# Mutations at a nanobody's interface with a transposase

The target is Transposase InsO and inactivated derivatives, from Alphaproteobacteria.

Target sequence: MRKRGGRKRALGTRRPLALPSRPGERWSLDFVSDAFTDGRRFRVLAVVDDFTRECLCLVADTSLSGARLARELDSLIAKRGKPRTIVSDNGTEMTSMAILKWCQETKVEWHYIAPGKPMQNGFVESFNGSFRDECLNETLFSTLTQARTAITAWKEDYNRNRPHSSLGNITPSEFAMKMAMEKQAA

Starting nanobody, numbered sequentially rather than by an antibody scheme: EVQLVESGGGVVQPGGSLRLSCAASGFTFPILVMYWYRQAAGIERELIASIQSDGTADYVDSVKGRFTISRDNSENTMYLQMNSLRAEDTGLYYCASLAPPSGNPYVLEFYWGQGTLVTVSS

All structures and binding effects described here are computed predictions, not experimental measurements.

## CDR3 and the contacts around target Thr95

Assuming the binder acquires arginine in place of Val107, glycine in place of Leu108 and serine in place of Phe110, the complex is predicted to be far less stable than the starting one. In the starting CDR3, Leu108 pairs its backbone with target Tyr112 and rests against that residue and Ala114, while Phe110 meets target Leu100. The variant cannot be placed reliably. Lost hydrophobic contact is a plausible cause, although no single mutation can be blamed.

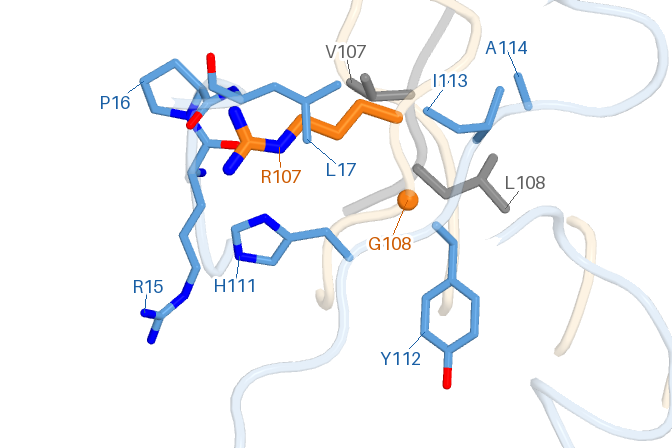
Arg107 and Gly108 (orange) overlaid on the earlier pose, with the old side chains in gray and target residues, including Leu17 and Tyr112, in blue. In every panel, a dashed line is a polar contact in that particular model; some don't hold up in repeat predictions, and the text doesn't count them.

All told, the variant with serine in place of Val33, glutamate in place of Leu98 and arginine in place of Val107 is predicted to bind far more weakly. Val33 of CDR1 and Leu98 of CDR3 originally lie against target Thr95, and Leu98 also reaches target Tyr112. Polar replacements may suit this patch poorly, but no dependable pose emerges, and Arg107 is shared with the previous variant.

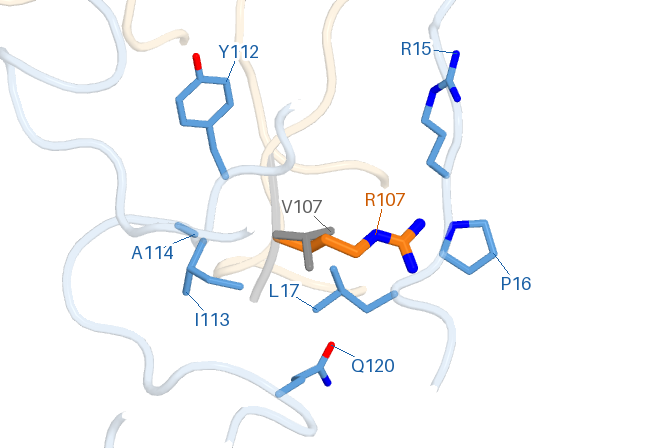
Arginine in place of Val107, overlaid on the earlier pose near target Leu17, Tyr112 and Ile113.

With leucine in place of Gln52, the modelled interface is far less stable. This CDR2 glutamine hydrogen-bonds to target Thr95, which a leucine side chain cannot do. The variant has no trustworthy pose, but because the mutation stands alone, it suggests that the polar contact matters.

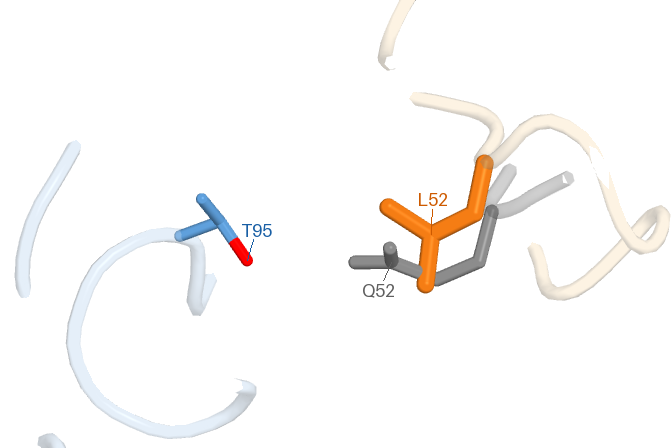
Leucine in place of Gln52, shown with target Thr95.

Introducing arginine in place of both Pro100 and Tyr106, with tyrosine in place of Phe110, produces far looser predicted binding than the running best, still the starting design. Binder Tyr106 normally pairs its backbone with target Ala114 and leans on target Lys117. Added positive charge near that lysine could be unfavorable, though there is no reliable pose against which to check this.

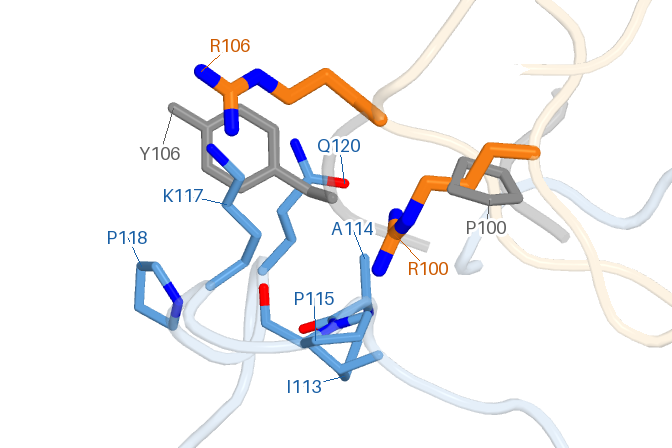
Arginines in place of Tyr106 and Pro100, overlaid on the earlier pose near target Ala114, Pro115 and Lys117.

## The target helix and the edge of CDR3

Isoleucine in place of Tyr35, leucine in place of Ser50 and aspartate in place of Pro105: a far better predicted binder, and the new running best. In CDR1, Ile35 gives up the tyrosine's hydrogen bond to the backbone of target Thr95 but keeps contact with target Leu100. In CDR2, Leu50 offers target Met97 more nonpolar surface than serine does, which may suit this hydrophobic helix face. Asp105 only grazes the target. The binder shifts, so that its Gln52 gains a bond to the Thr95 backbone while its Val33 loses contact with that threonine.

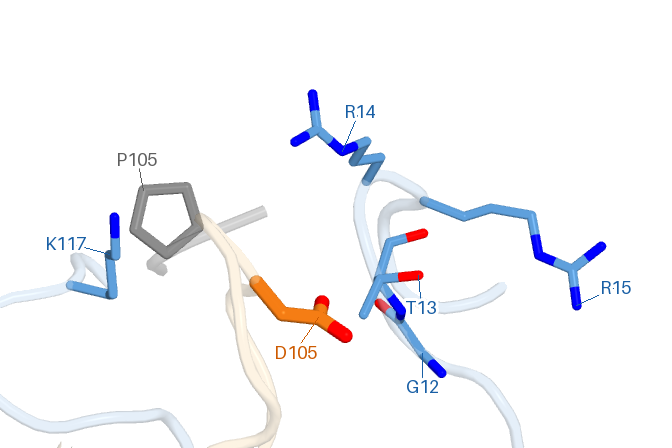
Aspartate in place of Pro105, near target Arg14 and Lys117.

With alanine in place of Phe110, predicted binding stays roughly put, and the mutation is not kept. The small side chain no longer reaches target Leu100, and binder Val107 loses contact with target Leu17. The ring appears dispensable here, perhaps because binder Ile35 and Leu47 still cover Leu100.

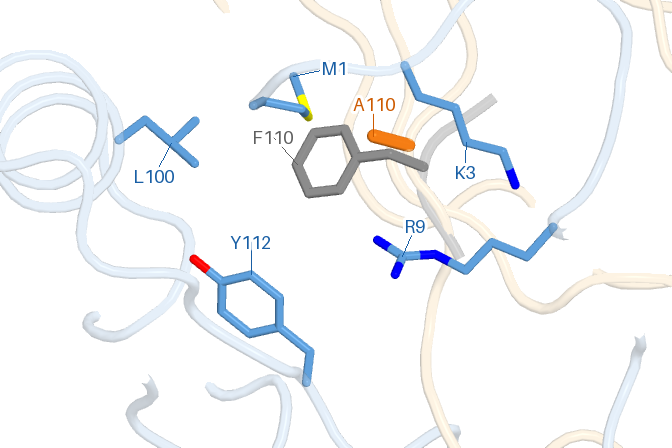
Alanine in place of Phe110, with target Lys3, Leu100 and Tyr112.

Assuming the binder acquires proline in place of Asp105, the complex is expected to be more stable, and this variant becomes the running best. Neither residue does more than brush the target, so proline may act by stiffening CDR3. Elsewhere in the binder, Asn104 gains a hydrogen bond to target Lys117, Val107 settles against target Tyr112, and Val33 returns to target Thr95. With the original proline restored, the gain over the start belongs to Ile35 and Leu50, whose separate shares remain unknown.

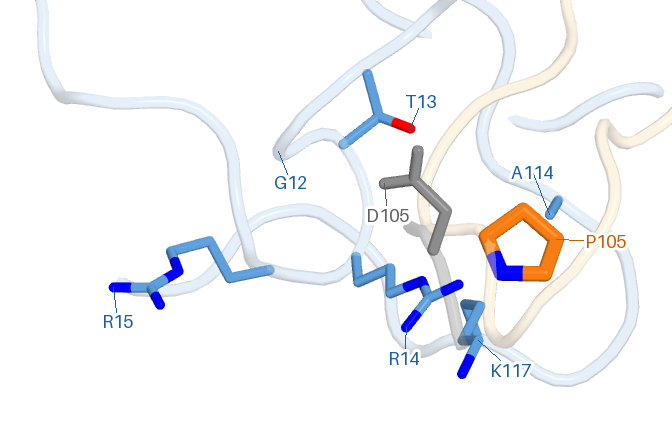
Proline in place of Asp105, near target Thr13, Ala114 and Lys117.

## The middle of CDR3 and the basic target loops

All told, the variant with threonine in place of Ser102 is predicted to bind about as well as the running best, and is set aside. Serine only skims target Arg9, and threonine makes no lasting contact, consistent with a peripheral position. Binder Tyr106 loses a hydrogen bond to the backbone of target Met119 at no evident cost.

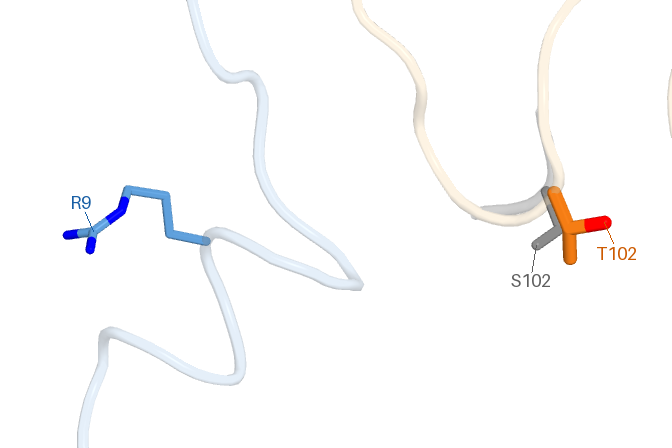
Threonine in place of Ser102, with target Arg9.

The modelled interface with glutamate in place of Ser102 is about as stable as before, so serine stays. Although target Arg9 offers an opposite charge, no steady salt bridge forms, perhaps because both side chains remain solvated. Binder Leu108 gains contact with target Asn90, while Leu98 loses it with target Thr95.

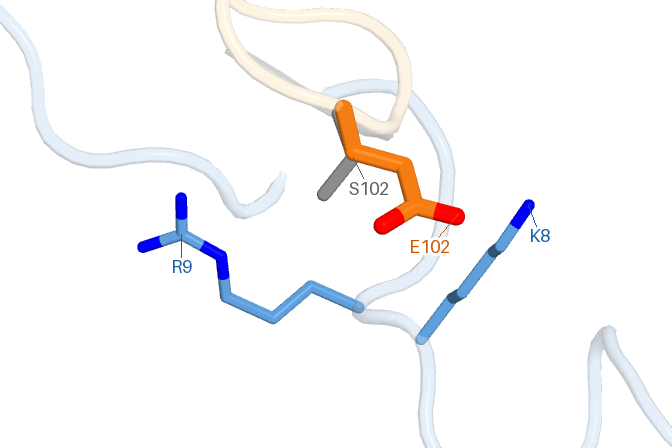
Glutamate in place of Ser102, with target Lys8 and Arg9.

Glutamate in place of Pro100, glutamine in place of Asn104 and isoleucine in place of Val107 produce predicted binding roughly equivalent to the running best, which is retained. Ile107 touches target Leu17, His111 and Ile113, whereas valine touches Leu17 and Tyr112. Gln104 loses the hydrogen bond to target Lys117, which Glu100 scarcely reaches. Gains and losses may cancel.

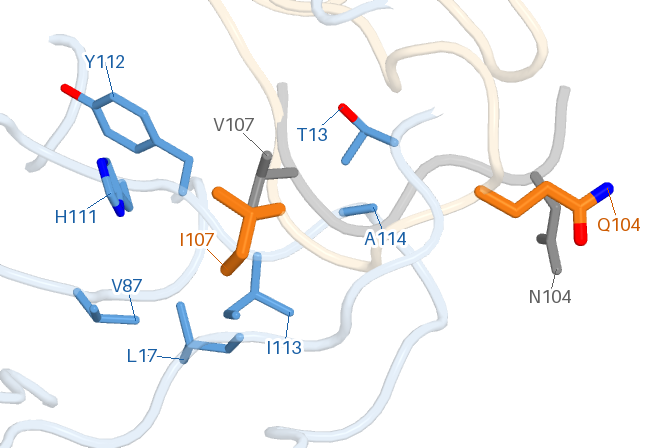
Isoleucine in place of Val107 and glutamine in place of Asn104, with target Leu17, His111 and Ile113.

Tryptophan in place of Asn104: a worse predicted binder. The hydrogen bond to target Lys117 disappears, and the indole makes only glancing contact. Binder Tyr106 also loses its contact with Lys117 and its bond to the backbone of target Met119. Since the Gln104 variant tolerates losing the Lys117 bond, disturbance of the loop by a bulky ring seems the likelier explanation.

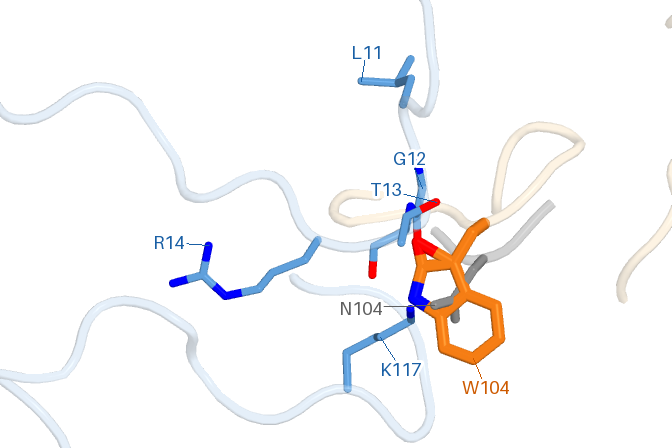
Tryptophan in place of Asn104, near target Arg14 and Lys117.

## CDR2 and the contacts around target Tyr112

With asparagine in place of Asp58, tyrosine in place of Asn104 and aspartate in place of Leu108, predicted binding goes down sharply. Asn58 still meets target Met97, but Tyr104 finds no steady partner. Asp108 keeps the backbone pairing with target Tyr112 and adds a hydrogen bond to target Asn90, yet loses contact with Ala114. The pose moves, and binder Tyr106 loses its hold on target Ile113, Pro118 and Met119. Partly burying a carboxylate may cost more than the new bond repays, though this mutation is not isolated.

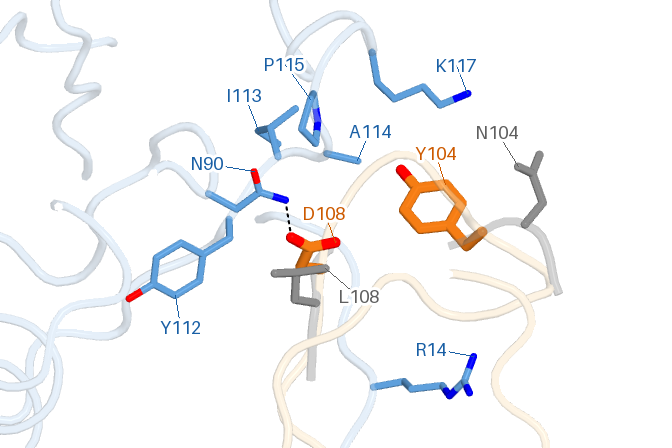
Aspartate in place of Leu108 and tyrosine in place of Asn104, with target Asn90, Tyr112 and Lys117.

Assuming the binder acquires histidine in place of Gln52, valine in place of Asp58 and tyrosine in place of Asn104, the complex is predicted to be less stable. Val58 maintains contact with target Met97, and Tyr104 trades the bond to target Lys117 for contact with Arg15. His52 loses the glutamine's bonds to the side chain and backbone of target Thr95, from which binder Val33 and Leu98 also withdraw. This loosening plausibly contributes to the decline.

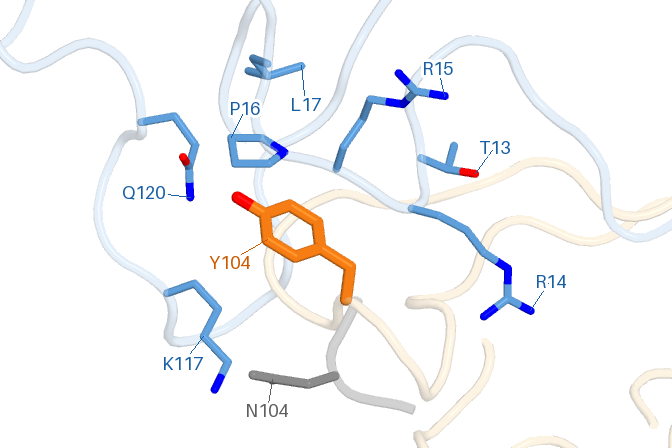
Tyrosine in place of Asn104, near target Arg15 and Lys117.

All told, the variant with serine in place of Leu98 is predicted to bind far more weakly. Leucine bridges target Thr95 and Tyr112, whereas serine holds neither. The binder shifts and makes new CDR3 contacts, but its Asn104 releases target Lys117, and its Tyr106 releases target Ile113 and Pro118. This single mutation suggests that nonpolar bulk at position 98 helps seat the whole loop.

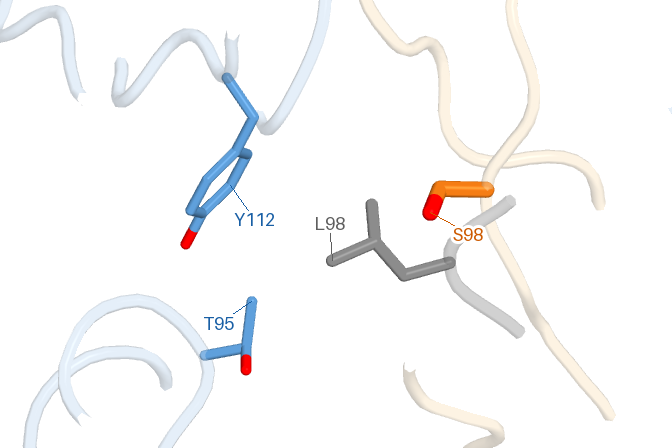
Serine in place of Leu98, with target Thr95 and Tyr112.

The modelled interface with threonine in place of Gln52, tryptophan in place of Asp58 and tyrosine in place of Leu108 is far less stable. Threonine may be too short to bond with target Thr95, and the rings may crowd target Met97 and Tyr112. Without a credible pose, these explanations remain conjecture.

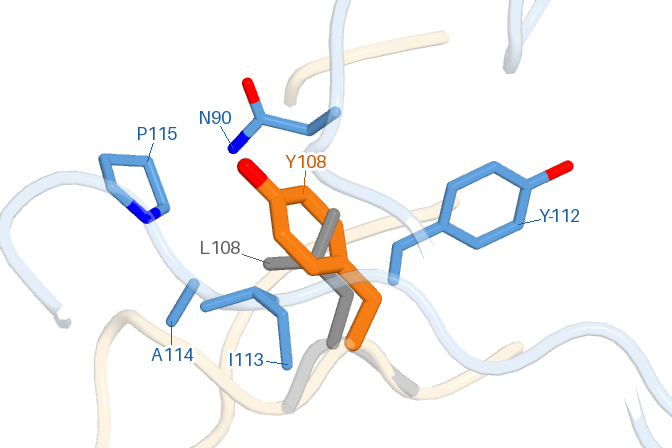
Tyrosine in place of Leu108, overlaid on the earlier pose near target Asn90, Tyr112 and Ala114.

Arginine in place of Leu98, phenylalanine in place of Leu108 and isoleucine in place of Tyr111 produce far looser predicted binding than the running best. Both leucines normally lie against target Tyr112, while binder Tyr111 has no persistent target contact. Charge and extra bulk at the leucine sites are reasonable suspects, but the variant's placement is too uncertain to tell.

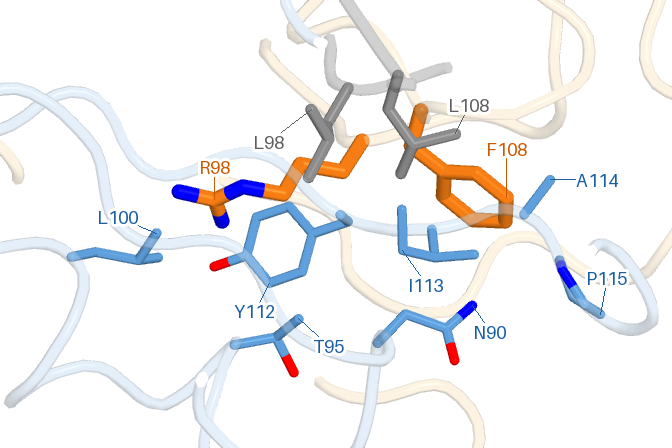
Phenylalanine in place of Leu108 and arginine in place of Leu98, overlaid on the earlier pose near target Thr95 and Tyr112.

## The interface as a whole

The best design carries isoleucine in place of Tyr35 and leucine in place of Ser50. It is predicted to bind far better than the start, with moderate confidence in the modelled interface.

Final sequence: EVQLVESGGGVVQPGGSLRLSCAASGFTFPILVMIWYRQAAGIERELIALIQSDGTADYVDSVKGRFTISRDNSENTMYLQMNSLRAEDTGLYYCASLAPPSGNPYVLEFYWGQGTLVTVSS

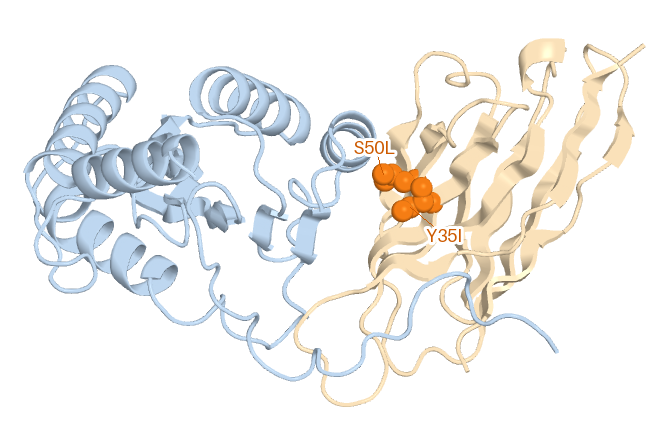
The final complex, with the target pale blue, the binder pale orange, and binder Ile35 and Leu50 as orange spheres.

The predictions favor aliphatic side chains at binder positions 35 and 50, joining framework Leu47 over target Met97 and Leu100. Around target Thr95, they favor the hydrogen-bonding Gln52 and the nonpolar Leu98. In CDR3, Tyr106 and Leu108 combine backbone pairing with side-chain packing along the target's Tyr112 to Gln120 segment. Both seem worth keeping, although they are changed only alongside other mutations. Proline is preferred to aspartate at 105, and asparagine to tryptophan at 104, while position 102 tolerates threonine or glutamate and 110 tolerates alanine.

The predictions disfavor removing the polar group at 52 or shrinking Leu98 to a polar residue. Less certainly, they also argue against charged or aromatic side chains at 108, beside target Tyr112.